# Substitutions in a minibinder against YabP

The target is the sporulation protein YabP from Bacillota.

Target sequence: MENHYIQMENKKKITITEVTSVEGFDEETILANLADEGLVITGKNLHIEVLDLEDGKLVAEGEIEALTYTKKKAKTKFIDRFRK

Starting minibinder: MSRRALARLRELIRMVRRVAEAPPDIRRRMIRRYADLLYRTVVRRKFGSKELLEKVKESYERFKKAKDDEERLRRFLEFIDLVEELADYEYNN

Computed backbone of the complex, before any changes:
């Protein structure tokens, strides 16, 4: 069943379904892949609280500032941010 | 366990392992949170053999008790390696 949705609570908690992988993350950015596209979450003090393995539910918390659907991301683009 | 869930577990392991590659100040802020995420995910589903799962639990406890950043990183990697063994067991059984 493909039932993709996003639910945000108080700009501090976001739930995203049908996530297939997380390609990059730090405290300011989470880059998630869906089946055919990417989703970028931007904010501050971000962290991933849950990744439910059966339905691909990702729960993230922090101060959420932006959500952007994008093309799927290559795994290496956001890893370089950890090397700073 | 379904093939999707196993694939997602392997992606979660990969994601969490990358915390070890972060600069030290960033790693210090993230390492406990993401070790906990991986642990809760694995324990809730009771993956692997009872023996492997018990080793994972013991490794996680040692990680939590680490006294400095070097020990914490070492225990973190040991924990992740055991979780990967547990995932391999699920794939083969």

All structures and binding outcomes here are computed predictions, not measurements.

1. Q: R8F replaces the binder's Arg8 in helix 1, which hydrogen-bonds to the backbone of target Val19 and Leu53 and rests against Leu53 and Gly56. Compared with the starting design, is the prediction better, worse or a tie?

A: Worse. Phe8 contacts target Thr20, Leu51 and Leu53, but its ring cannot donate hydrogen bonds, and the new packing probably does not repay their loss.

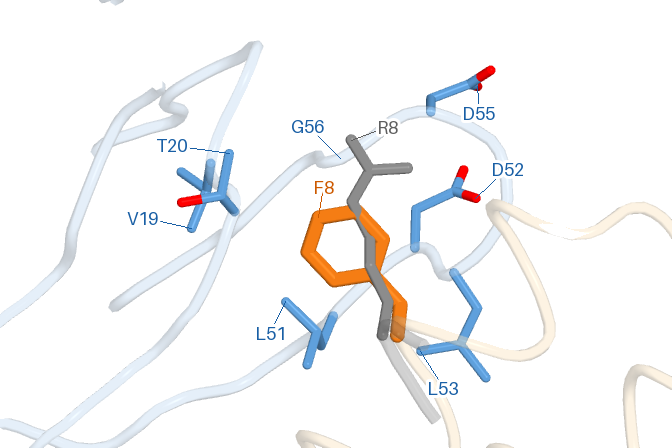
R8F is shown with target Val19, Leu51, Leu53 and Gly56, the old side chain in gray, the new in orange and target residues in blue. Throughout, dashed lines are the polar contacts of just the one model drawn; a bond that most other predictions lack is treated as absent in the text.

2. Q: A5Y enlarges the binder's Ala5, which touches target Leu53 from helix 1. Is this variant predicted to bind more or less avidly than the running best?

A: About equally avidly, so it is not kept. Tyr5 reaches target Glu54 as well as Leu53, but binder Phe47 loses its contact with that leucine, perhaps offsetting the addition.

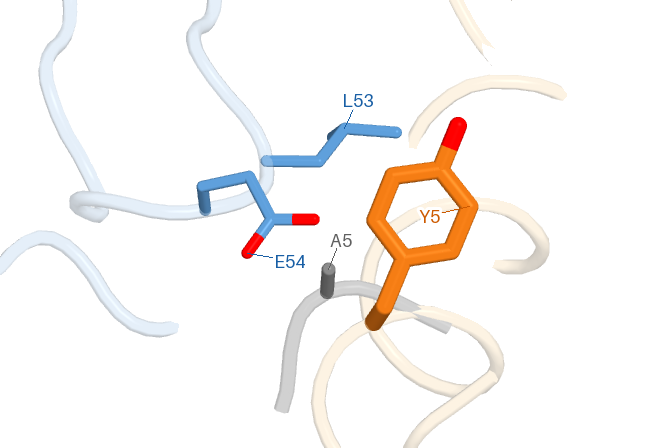
A5Y is shown with target Leu53 and Glu54.

3. Q: The binder's Arg4, in helix 1, only grazes target Leu53. Is predicted binding gained or reduced with R4F?

A: Neither; it is essentially unchanged. Phe4 also just brushes that leucine, suggesting a position too peripheral for a ring to help.

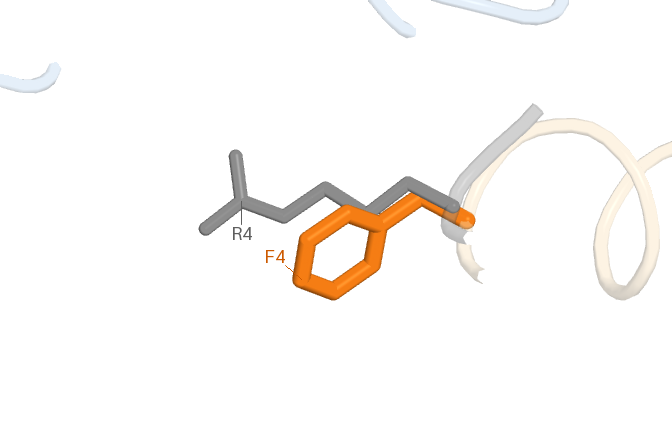
R4F is shown, with no target residue near enough to draw.

4. Q: In binder helix 2, Arg40 forms a salt bridge with target Glu49 and hydrogen-bonds to its backbone, while Thr41 lies against target Leu53. Should R40K with T41Y be avoided?

A: Yes, predicted binding drops sharply, and no reliable complex emerges. The shorter lysine may miss arginine's bonds, or tyrosine may crowd the target, but the two effects cannot be separated.

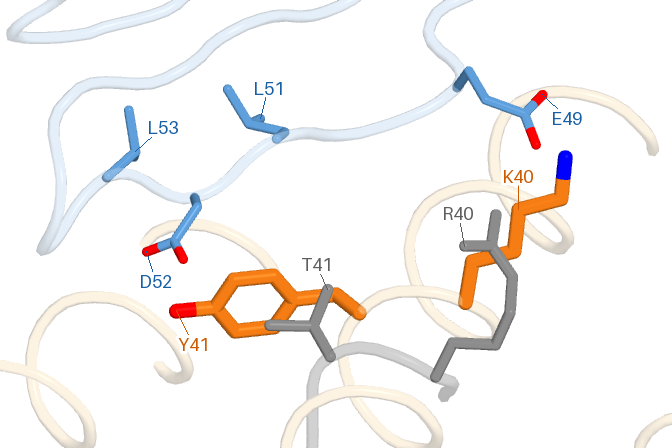
R40K and T41Y are shown with target Glu49, Leu51, Asp52 and Leu53.

5. Q: R8K changes the binder arginine that bonds to the backbone of target Val19 and Leu53, and R29T removes a salt bridge from helix 2 to target Glu27. Which tag fits the prediction: better, worse or tie?

A: Much worse. The binder cannot be placed with confidence. Lysine keeps the charge but lacks arginine's branched set of hydrogen-bond donors, and threonine is short and neutral, so either substitution could be responsible.

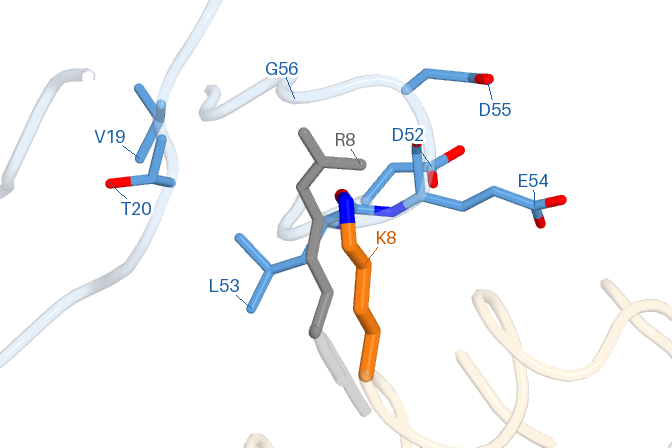
R8K is shown with target Val19, Leu53, Glu54 and Gly56.

6. Q: The binder's Leu9 in helix 1 touches target Leu53, and its loop residue Pro23 touches target Phe82. With L9P and P23A, is it expected to bind more or less avidly?

A: Less avidly. The binder shifts, Pro9 makes no lasting contact, and its neighbours Ala5 and Arg8 lose contacts. Binder Ala23 forms a backbone-to-backbone hydrogen bond with target Phe82 and touches Lys84. Proline plausibly distorts helix 1, though neither substitution is tested alone.

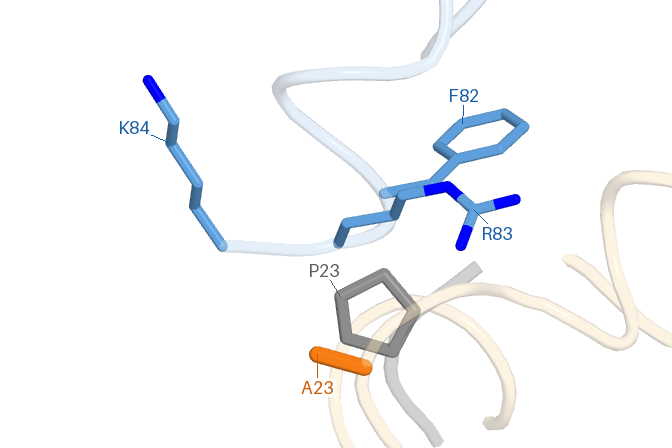
P23A is shown with target Phe82, Arg83 and Lys84.

7. Q: The binder's Leu37, in helix 2, sits against target Ile48 and Val50. Does L37R raise or reduce modelled binding?

A: It reduces it greatly, leaving no dependable bound arrangement. The likely cause is a charged group forced against two hydrophobic side chains.

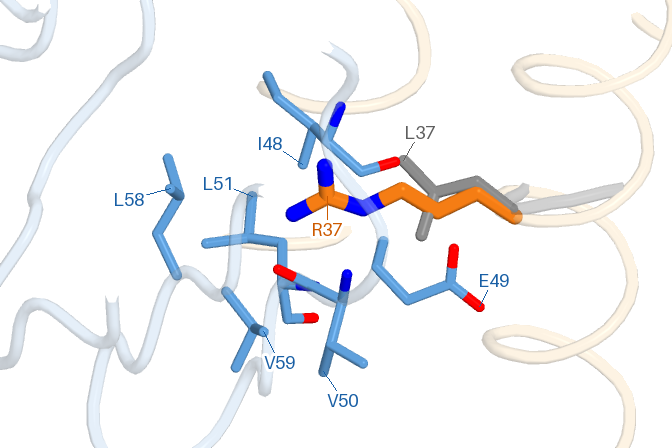
L37R is laid onto the earlier design's pose beside target Ile48, Glu49, Val50 and Leu51.

8. Q: The binder's Lys67 lies in a loop without consistent target contact. Should K67R be avoided?

A: Not necessarily; it is predicted to be neutral. Arg67 keeps the charge and finds no steady partner either, which probably explains the tie.

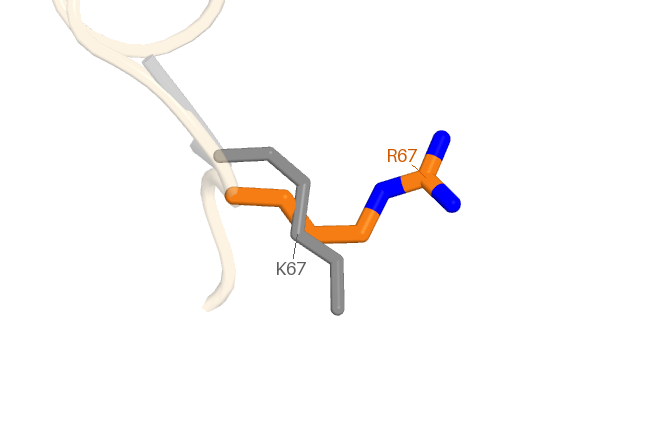
K67R is shown, with no target residue near enough to draw.

9. Q: T41E puts an acid in helix 2, where binder Thr41 meets target Leu53. Is the computed result better, worse or a tie?

A: A tie. Glu41 still touches that leucine, perhaps through its nonpolar stem, and binder Leu12 now does too. Binder Arg40 loses its salt bridge to target Glu49 with no evident net cost.

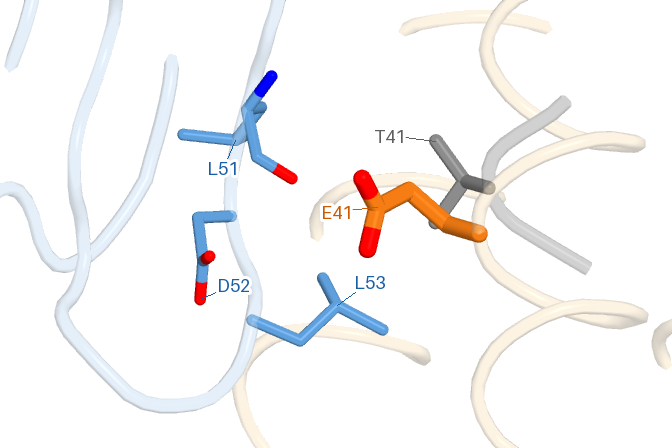
T41E is shown with target Leu51, Asp52 and Leu53.

10. Q: L9K and R29H replace the binder leucine touching target Leu53 and the arginine paired with target Glu27. Would you predict more or less avid binding than for the running best?

A: Far less avid, with no trustworthy placement. Lysine brings charge to a hydrophobic contact, and the mostly neutral histidine is a poor salt-bridge partner. Either or both may matter.

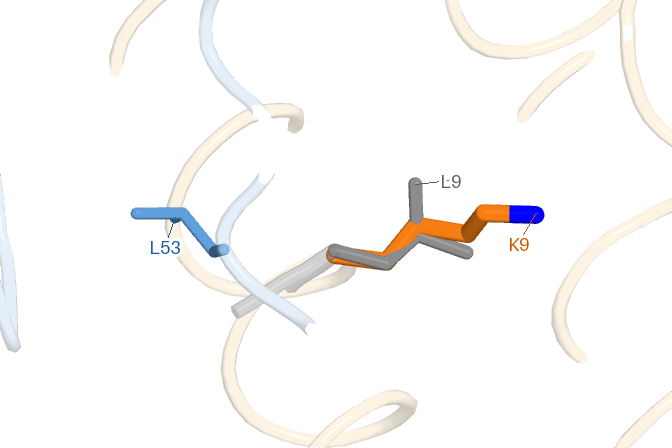
L9K is shown with target Leu53.

11. Q: The binder's Met1 has no stable target contact. Its Tyr34, in helix 2, touches target Phe25, His47 and Ile48 and hydrogen-bonds to the Ile48 backbone. Is predicted binding gained or reduced with M1Y and Y34L?

A: Neither; it stays about level. Tyr1 remains unengaged, while Leu34 gives up the hydrogen bond and contacts target Phe25 and Phe78. Several other contacts rearrange, so repacking may compensate.

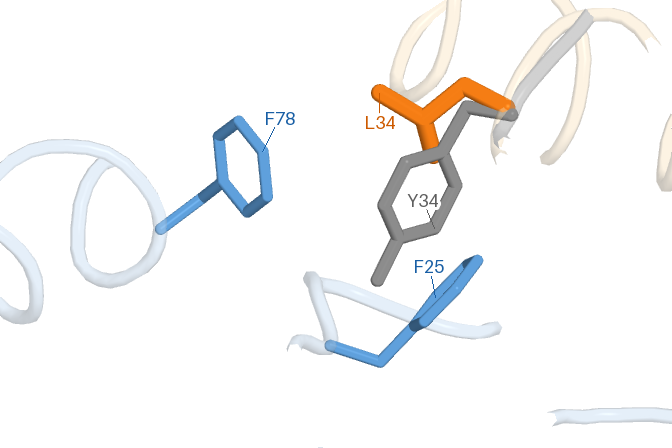
Y34L is shown with target Phe25 and Phe78, the old binder laid onto the new pose.

12. Q: The binder's Leu12, in helix 1, rests on target Leu51. Should L12R be avoided?

A: Yes, computed binding falls steeply, and the binder's position becomes uncertain. As at binder position 37, a hydrophobic contact seems unable to accommodate a long, charged side chain.

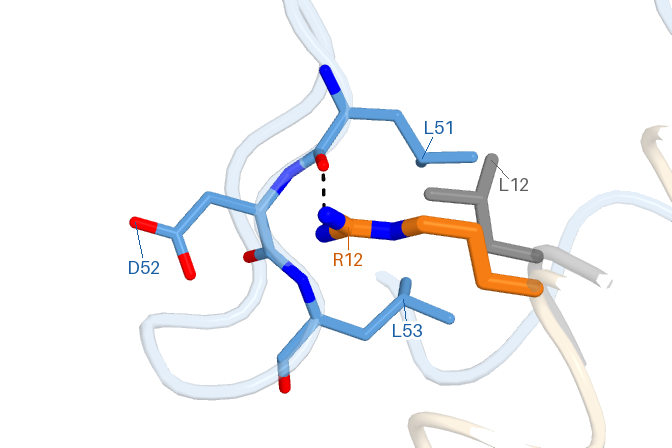
L12R is shown with target Leu51, Asp52 and Leu53.

13. Q: L37K puts lysine where binder Leu37 meets target Ile48 and Val50. How would you tag the prediction: better, worse or tie?

A: Far worse, with no convincing complex, so the starting design remains the running best. Arginine and lysine both fare badly here, supporting the inference that burying positive charge is costly.

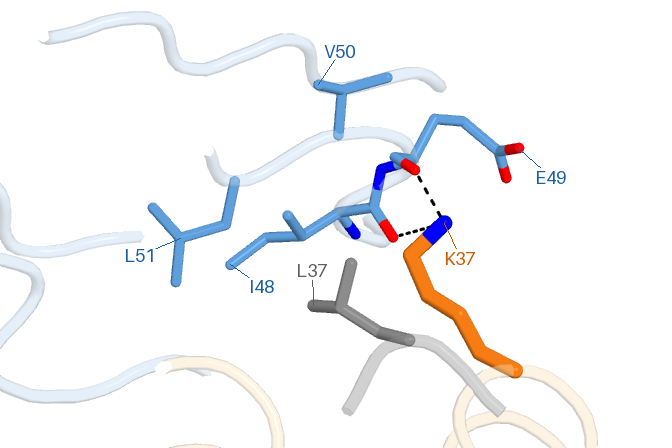
L37K is shown with target Ile48, Glu49, Val50 and Leu51.

14. Q: R45S shortens the binder's Arg45 in helix 2, which forms salt bridges with target Asp52 and Glu54. Is the variant expected to bind more or less avidly?

A: More avidly, and it becomes the running best. Ser45 loses both salt bridges and only skims target Leu53, so the contacts do not explain the gain.

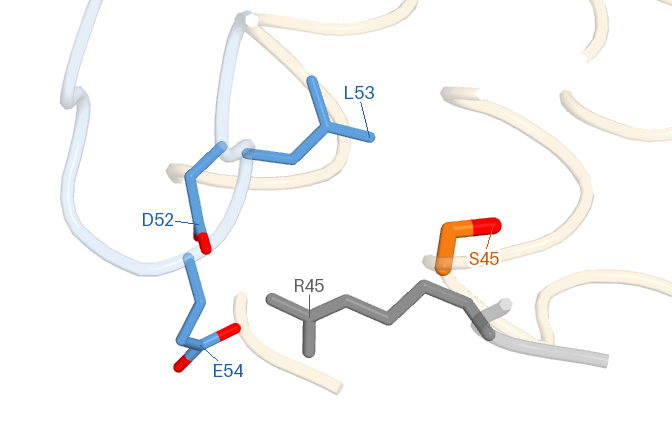
R45S is shown with target Asp52, Leu53 and Glu54.

15. Q: With R45S in place, L9W enlarges the binder's Leu9 beside target Leu53. Is modelled binding gained or reduced?

A: Greatly reduced. Trp9 keeps the contact, but the binder shifts. Its Met15 gains target Ile48 and Leu51, while its Ala5 loses target Leu53 and its Arg8 loses target Val19 and Gly56. The bulky ring probably displaces helix 1.

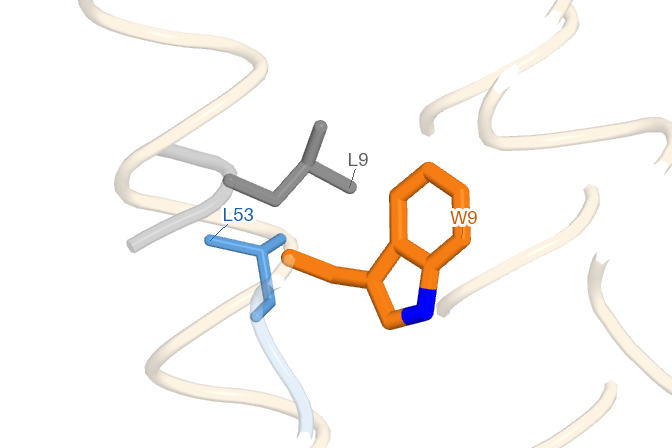
L9W is shown with target Leu53.

16. Q: In the running best, neither the binder's loop residue Ala22 nor its Ile26 in helix 2 holds a steady target contact. Should A22F with I26R be avoided?

A: No, the pair boosts predicted binding and joins R45S in the running best. Phe22 meets target Phe25, Arg26 forms a salt bridge with target Asp26, and binder Met15 regains target Ile48. Aromatic packing and charge pairing could both help, but neither substitution can be credited alone.

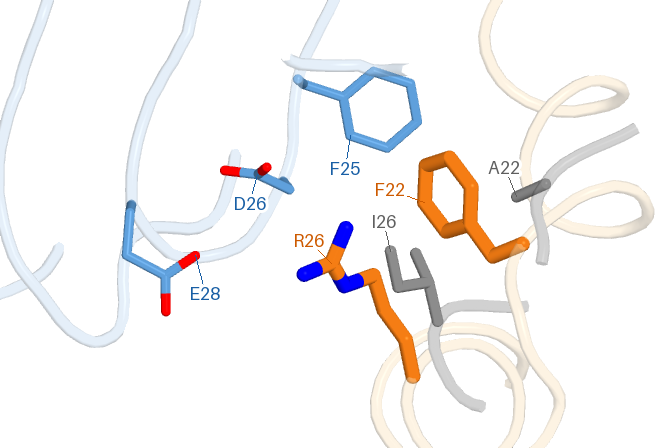
A22F and I26R are shown with target Phe25, Asp26 and Glu28.

17. Q: D68S removes the charge of binder Asp68, a loop residue with no persistent target contact. Is the prediction better, worse or a tie?

A: A tie, so it is not kept. Ser68 is likewise unengaged, and probably too distant to matter.

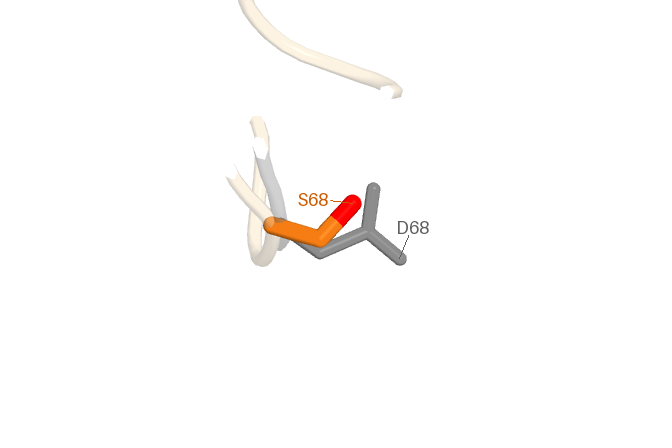
D68S is shown, with no target residue near enough to draw.

The best design overall carries A22F, I26R and R45S. It is predicted to bind far better than the start, with a confidently modelled interface.

Final minibinder: MSRRALARLRELIRMVRRVAEFPPDRRRRMIRRYADLLYRTVVRSKFGSKELLEKVKESYERFKKAKDDEERLRRFLEFIDLVEELADYEYNN

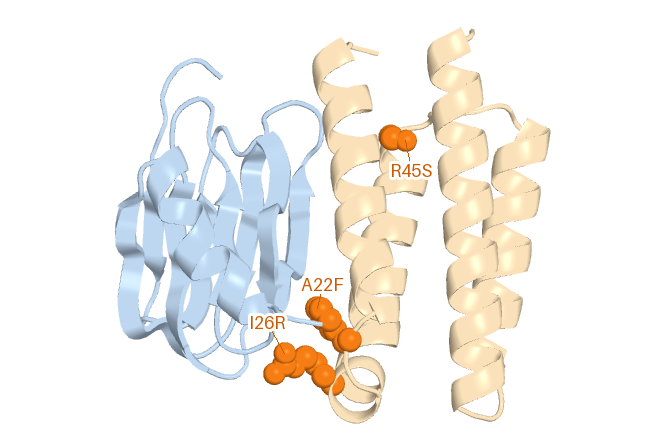
The final complex shows the target in pale blue and the binder in pale orange, with the A22F, I26R and R45S side chains as orange spheres.

Against YabP, the predictions favor two helices with a closely fitted hydrophobic face. Binder Leu9, Leu12 and Leu37 cover target Leu53, Leu51, and Ile48 with Val50, respectively, and are best left as leucines. Binder Met15, Val19, Phe22, Met30 and Tyr34 gather around target Phe25, with leucine apparently tolerated at position 34.

Around this core, the favored design uses arginines. Binder Arg8 and Arg18 bond to the target backbone, while Arg26 pairs with target Asp26, Arg29 with target Glu27, and Arg33 and Arg40 with target Glu49. Of these, only Arg8 is tested by a single substitution. Salt bridges are not automatically useful, since serine is favored over arginine at binder position 45.

The predictions argue against positive charge at binder positions 12 and 37, tryptophan at 9 and phenylalanine at 8. Paired substitutions also cast doubt on proline or lysine at 9, lysine at 8 or 40, tyrosine at 41, and threonine or histidine at 29.